Target, an Imm1 family immunity protein from Pseudonocardiaceae: MGAGQDAADHHRRESHVTVVVTAIIDNVRHYALTREERADLVRRIVDEPHPGWASLVFVWDRPAGEGSGREAWPNTQLRVSTKPGLVGAMNWVGPVPTNEPGPWDSLNPTPFDGEPVDFDPSVPLFFPPSASLPIEHVRQAVTEYFQTGRRPECVQWQPGMWY

Starting design, a 72-residue minibinder: MKTVIHNGIEMEYKKVNGLYTFKEIGAPPELARRIYVELDEDNEQIVWKSKQSRRADFEINESELREAIDKS

Here is the predicted structure of the unmutated complex.
Amino acid sequence: MGAGQDAADHHRRESHVTVVVTAIIDNVRHYALTREERADLVRRIVDEPHPGWASLVFVWDRPAGEGSGREAWPNTQLRVSTKPGLVGAMNWVGPVPTNEPGPWDSLNPTPFDGEPVDFDPSVPLFFPPSASLPIEHVRQAVTEYFQTGRRPECVQWQPGMWY
Amino acid sequence: MKTVIHNGIEMEYKKVNGLYTFKEIGAPPELARRIYVELDEDNEQIVWKSKQSRRADFEINESELREAIDKS
Repeated sequence: MGAGQDAADHHRRESHVTVVVTAIIDNVRHYALTREERADLVRRIVDEPHPGWASLVFVWDRPAGEGSGREAWPNTQLRVSTKPGLVGAMNWVGPVPTNEPGPWDSLNPTPFDGEPVDFDPSVPLFFPPSASLPIEHVRQAVTEYFQTGRRPECVQWQPGMWY
Repeated sequence: MKTVIHNGIEMEYKKVNGLYTFKEIGAPPELARRIYVELDEDNEQIVWKSKQSRRADFEINESELREAIDKS
């Protein structure tokens, strides 16, 4: 019996909302509904090489990209680009707590030496060096995004120039 | 922000780290059609360009791109 259930959770107004992760990896669309499926997508995004495309990730109440037009896509987007096993960088489009307009790039307050992460591998466009995070911080952020649907708070952010 | 109508596509554009970048207005960020343009050292000639679309292809008009760049 549910003894100890919090009475403050009246109605659980959104208790039946399905959260669906949509990930475009190597320009192929994937969906995840379960924890295990989400973990697999995190691993693929973070640990596998992606020489042609940065990964794009969306969290929504339904699969993104089914149908046509703008209504087939949510108003949020997380871009993830990596040098597997080393570093990564992220770009966020969507709501933020301060309501400041974006886009936003990840921010590493203790920047790495080395070449910047590609913003887009097929174009000579790079994240600033200050956006490069240890790969395990990228993994943590993507995992958090999949759980919350909001810009990850486990990393810092700076204004981005593009998205 | 600068904008242009390019072959019927309303685009915003700016220079980002030496590259002129154009992006479709009103589309989700993932689906927005994009054009990237690089000029030579004297800003006289387009030396590189590409277009990007994850969905439908689209046409580019170089003279319109050049005119938009000249206005920026």

The site took in the target's C-terminal M161, W162 and Y163, its loop from D120 to L125, and a surface including W53, L56, R70 and W73. The binder's strands lay against the first two regions, while its loops around P28 and R54 reached the third. Nothing was assayed, and all structures and effects on binding were model predictions. The starting design served as the reference until a better variant replaced it.

In step 1, K23→Q was predicted to weaken binding greatly. On the binder's third strand, K23 had rested against target W162 and Y163 and hydrogen-bonded to the latter. The glutamine variant could not be placed reliably, so its contacts were unknown. Lysine's length and positive charge may have suited this aromatic end of the target chain.

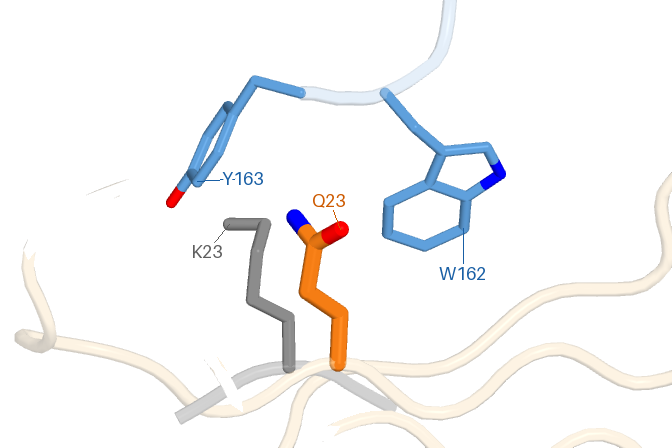
K23→Q beside target W162 and Y163, with the old side chain gray, the new one orange and target residues blue. Dashes in these pictures mark polar contacts in a single prediction; a bond that most other predictions lack is treated as absent in the text.

In step 2, Y36→P sent computed binding sharply down. The tyrosine, on the fourth strand, had leaned on target V123, and the variant gave no trustworthy complex. Proline lacks a backbone NH and fits poorly within strands, so damage to the fold may have compounded the loss of the ring.

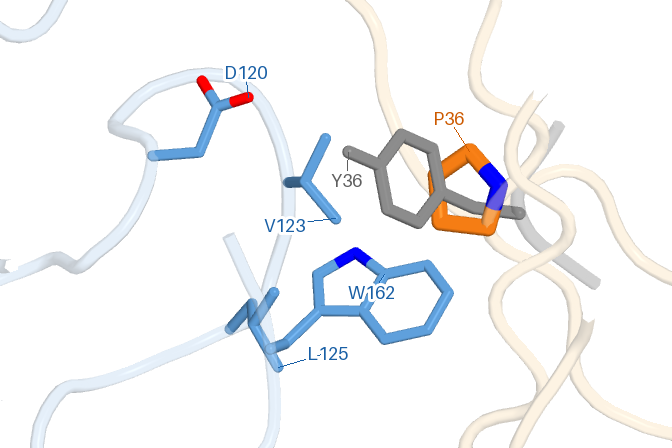
Y36→P, with the variant laid onto the earlier pose, near target D120, V123, L125 and W162.

Step 3, E30→A + R54→E + K71→N, was predicted to strengthen binding and became the reference. The pose shifted, and loop position 30 exchanged contacts with target L56 and Q77 for packing against F58 and W73, aromatic neighbours that plausibly preferred a methyl group to a carboxylate. Binder position 54 let go of target N27, W53 and L56, while helix position 71 stayed outside the interface. No single mutation could be credited.

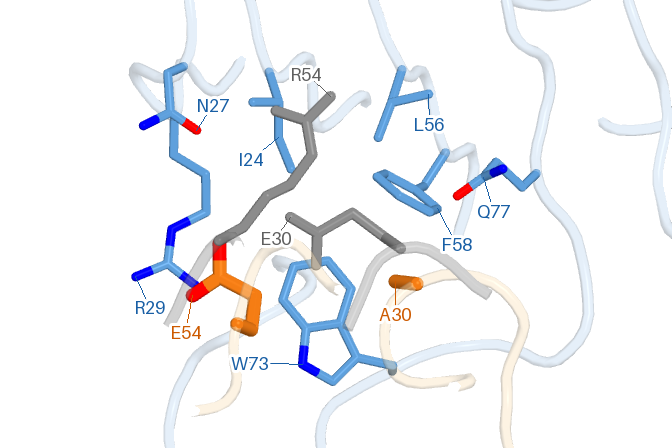
E30→A and R54→E among target I24, N27, R29, L56, F58, W73 and Q77.

With T21→A in step 4, computed binding went up, and the mutation was carried forward. The third-strand threonine had touched target W162 and Y163, whereas alanine touched only W162. The binder resettled, bringing its K14 and K23 onto target W162 and its P29 onto target Y163. The smaller side chain probably made room for its neighbours to gather around the tryptophan.

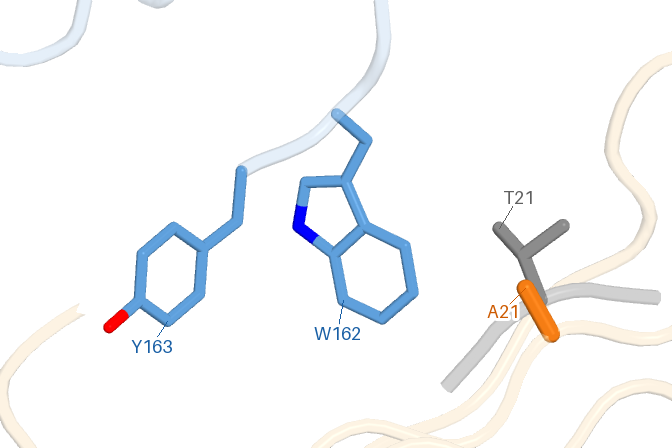
T21→A next to target W162 and Y163.

Step 5 combined E12→Y + K23→E + K51→F and was predicted to be very damaging. Loop residue K51 had contacted target W53 and S122, with hydrogen bonds to G52 and S122, but phenylalanine only grazed that patch. Binder Y12 found no lasting partner. E23 still lay against target W162 and Y163, although its reversed charge may have added to the cost.

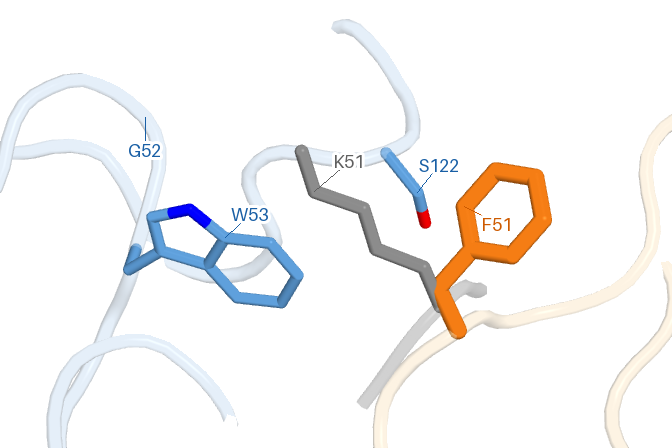
K51→F with target G52, W53 and S122.

In step 6, K23→I + R34→E + W48→P lowered computed binding steeply. Binder I23 lost target W162, and proline on the fifth strand gave up the tryptophan's packing against target V123 and P124. E34 still hydrogen-bonded to target Y163 but placed a negative charge near target D120. Repulsion, lost packing and a distorted strand were all plausible causes.

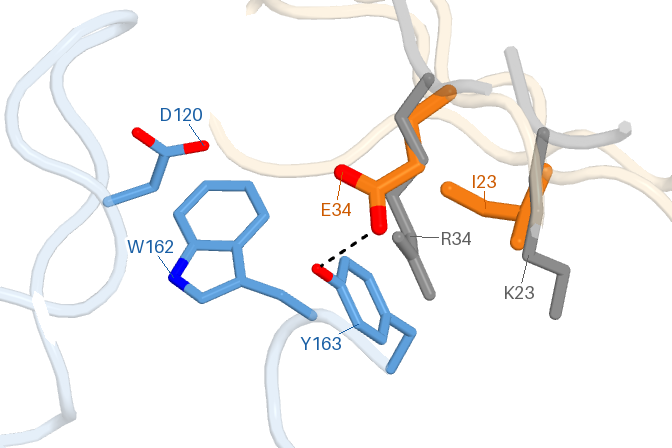
R34→E and K23→I near target D120, W162 and Y163.

Step 7, L19→F + Q52→A + E54→A, was predicted to weaken binding. Third-strand position 19 moved from target P124 and L125 to V123. In the reference, binder Q52 had met target W53 and hydrogen-bonded to the backbone of target A54, while binder E54 had come to rest on target I24 and W73. The alanines kept none of these contacts, suggesting that this loop needed longer side chains.

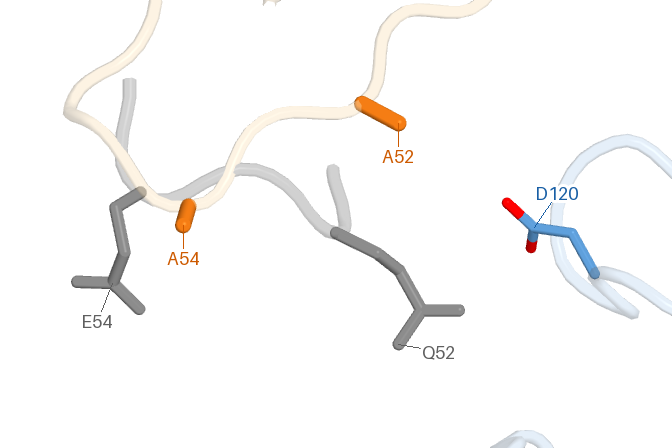
Q52→A and E54→A, with the old binder laid onto the new pose, near target D120.

Computed binding went down with E64→I in step 8. Neither side chain at this helix position held a contact with the target, and binder Y36 even gained a hydrogen bond to the backbone of target Y163. The contacts did not explain the result.

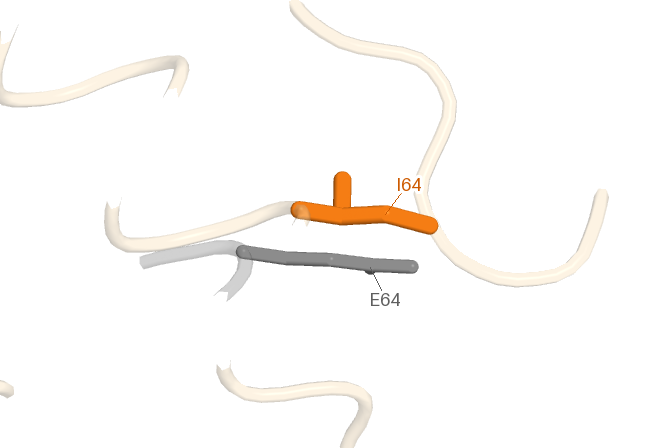
E64→I, with no target residue near enough to be drawn.

In step 9, K23→I alone was predicted to be damaging. Isoleucine preserved the packing against target W162 and Y163, so simply covering those rings seemed insufficient. Elsewhere, binder K51 lost target G52 and W53, and Q52 replaced S50 as the binder's hydrogen-bond partner for target D120. The decline was smaller than in step 6, implying that one or both of the other mutations there had contributed.

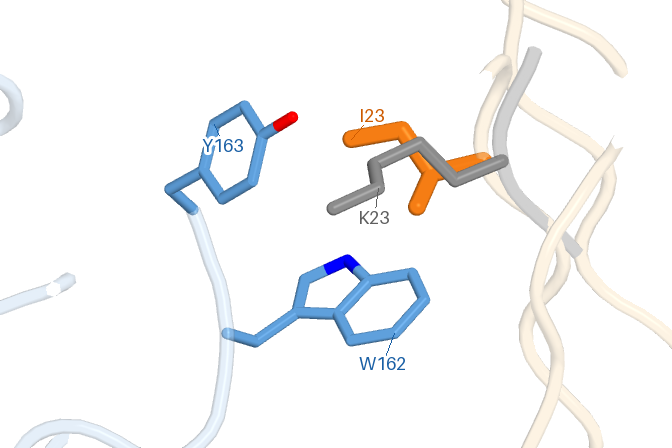
K23→I beside target W162 and Y163.

Step 10, A27→E + D42→N + R55→G, was predicted to be advantageous, and all three loop mutations entered the reference. A27 had only brushed target R70, whereas the longer, negatively charged glutamate formed a salt bridge with it. Binder positions 42 and 55 had no stable target contacts before or after. The bridge was the likeliest explanation, though it was not introduced alone.

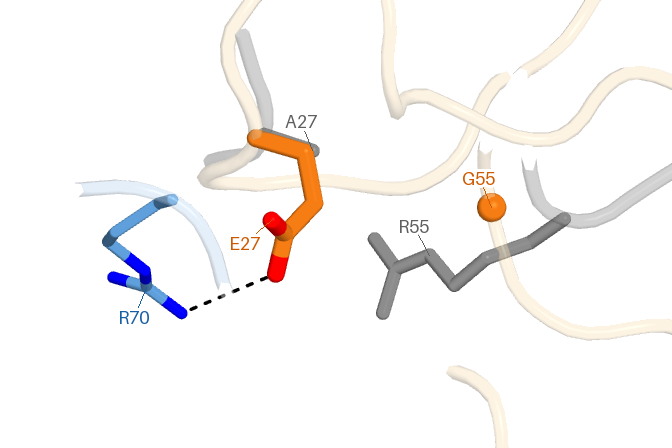
A27→E and R55→G with target R70.

In step 11, E27→R was predicted to weaken binding markedly. The salt bridge gave way to a positive charge beside target R70. More distant contacts also went, including binder V16 with target W162 and binder W48 with target P124. This single mutation supported the idea that charge mattered at position 27.

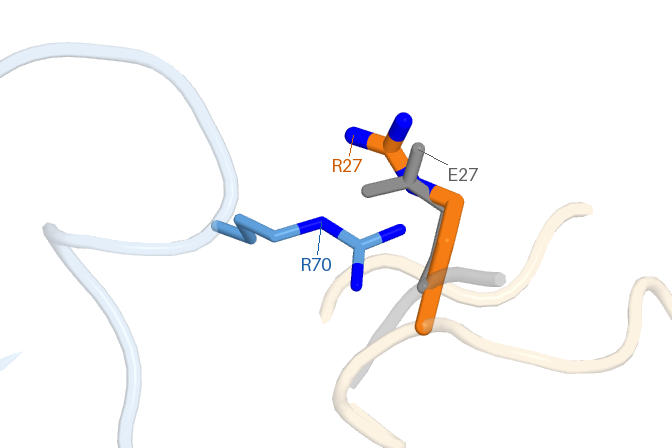
E27→R next to target R70.

Step 12 brought K14→D + R34→D + S50→L, and computed binding fell a long way. Second-strand position 14 stayed on target W162, but the short D34 scarcely reached target Y163, whose backbone the arginine had hydrogen-bonded. Loop residue L50 touched target D120, V123 and Y163 but could not replace serine's hydrogen bond to D120. The added nonpolar contact apparently did not repay the lost polar ones.

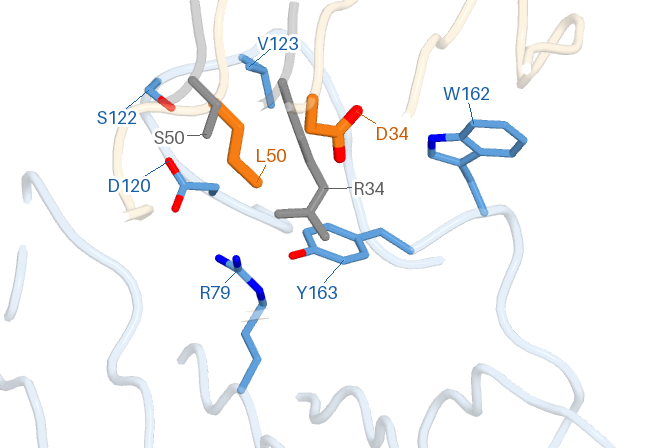
S50→L and R34→D among target R79, D120, S122, V123, W162 and Y163.

P29→I + W48→F + S50→Q, in step 13, was predicted to be highly damaging. The loop proline had nestled against target N75, T76, Q77 and V93, and isoleucine kept only the latter two. Binder F48 retained target V123 and P124, while Q50 lacked the hydrogen bond to target D120. This pointed toward positions 29 and 50, where compact residues may have fitted better, without clearing F48.

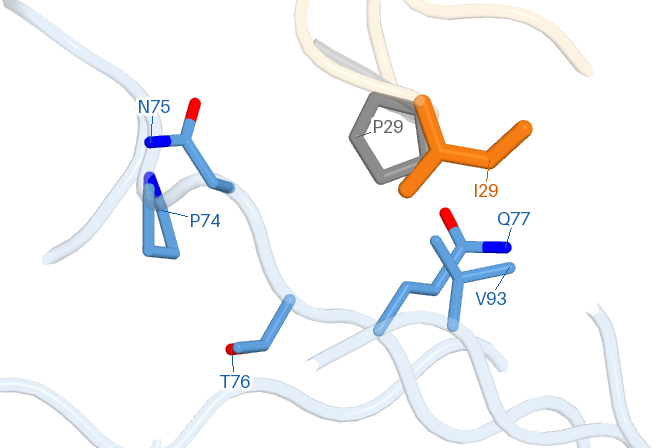
P29→I with target P74, N75, T76, Q77 and V93.

In step 14, L31→A caused a large drop in computed binding. The loop leucine had spanned target G69, R70 and W73, and alanine reached only W73. Binder S50 and K51 also lost their respective contacts with target D120 and W53. Despite some gains elsewhere, leucine's nonpolar bulk appeared important for seating the binder.

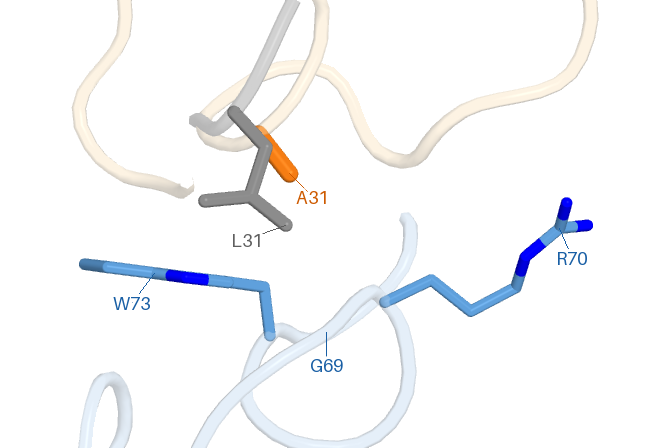
L31→A beside target G69, R70 and W73.

Step 15, N17→Y + K51→Q + E54→R, was predicted to weaken binding. Loop residue Y17 settled against target M161, but Q51 lost the lysine's hold on target W53 and S122. In this reference, binder E54 had formed a salt bridge with target R29 and touched I24 and W73. Arginine, unable to form that bridge, kept only W73. Losses at either 51 or 54 could have outweighed the new contact.

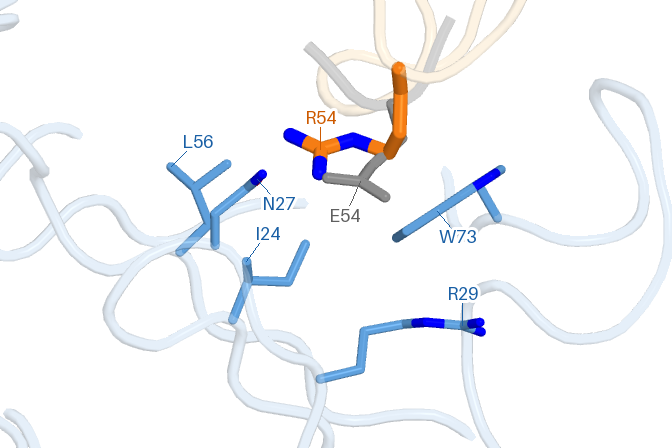
E54→R near target I24, N27, R29, L56 and W73.

With V16→K + K49→R + E54→R in step 16, computed binding went down. Second-strand position 16 traded target W162 for L125 while keeping M161, and position 49 lost a faint contact with target S122. Binder R54 retained both target I24 and W73 but had no bridge to R29. That loss, shared with step 15, suggested a preference for an acid here, although E54→R was never tested alone.

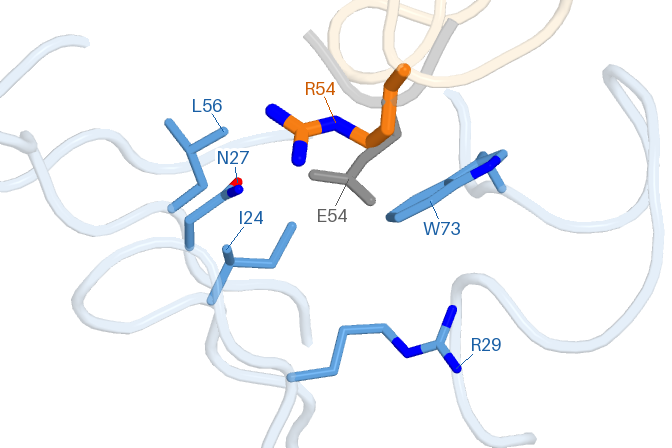
E54→R with target I24, N27, R29, L56 and W73 around it.

In step 17, E12→D + K23→Y + K51→W was predicted to weaken binding severely. The shorter D12 no longer reached target W162, and W51 lost target W53 and S122. Binder Y23 stayed against target W162 and Y163, but Q52 lost its hydrogen bond to the backbone of target A54. As in step 5, an aromatic residue failed to reproduce the contacts of K51, though its share of the damage was unresolved.

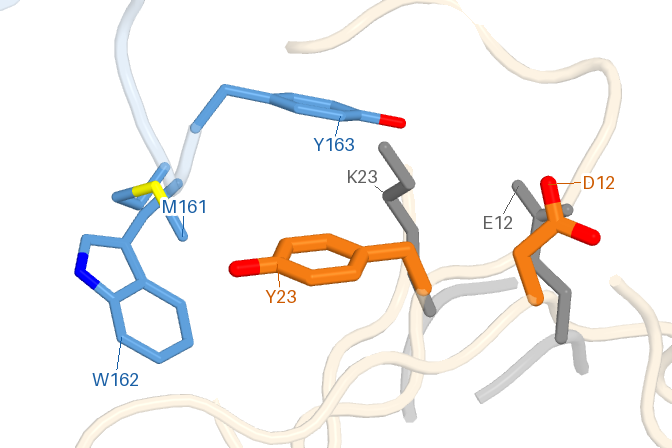
K23→Y and E12→D beside target M161, W162 and Y163.

The best design came from step 10, carried T21→A + A27→E + E30→A + D42→N + R54→E + R55→G + K71→N, and was predicted to bind far better than the start, with a confidently modelled interface.

Final sequence: MKTVIHNGIEMEYKKVNGLYAFKEIGEPPALARRIYVELDENNEQIVWKSKQSEGADFEINESELREAIDNS

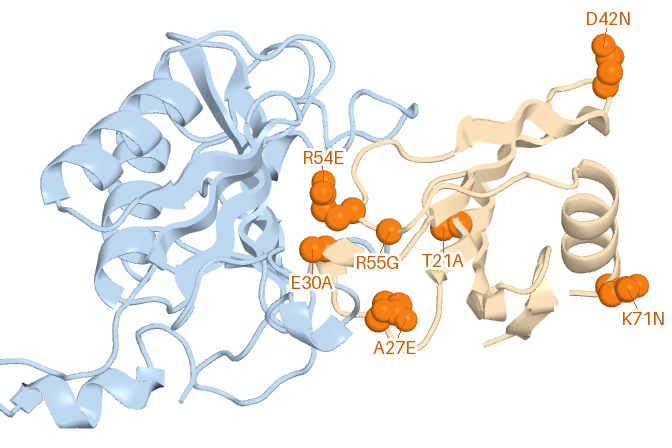
The final complex, with the target pale blue, the binder pale orange and side chains that differ from the start as orange spheres.

Overall, the predictions favored a binder whose strands cradled target W162 and Y163 with E12, K14, V16, K23, R34 and a small alanine at 21. Single mutations supported that alanine, and lysine over glutamine or isoleucine at 23. Binder L19, Y36 and W48 supplied nonpolar cover for target V123 to L125. Around target R70 and W73, the preference was for an acid at binder position 27 and a bulky leucine at 31.

Evidence from combined mutations also favored compact P29 and A30 and a polar binder loop, with S50 bonded to target D120, K51 and Q52 against target W53, and E54 paired with target R29. The predictions argued against proline in the contacting strands, like charges beside target R70, R29 or D120, large residues at binder position 50, aromatics at 51, and trimming the side chains at 31, 52 and 54.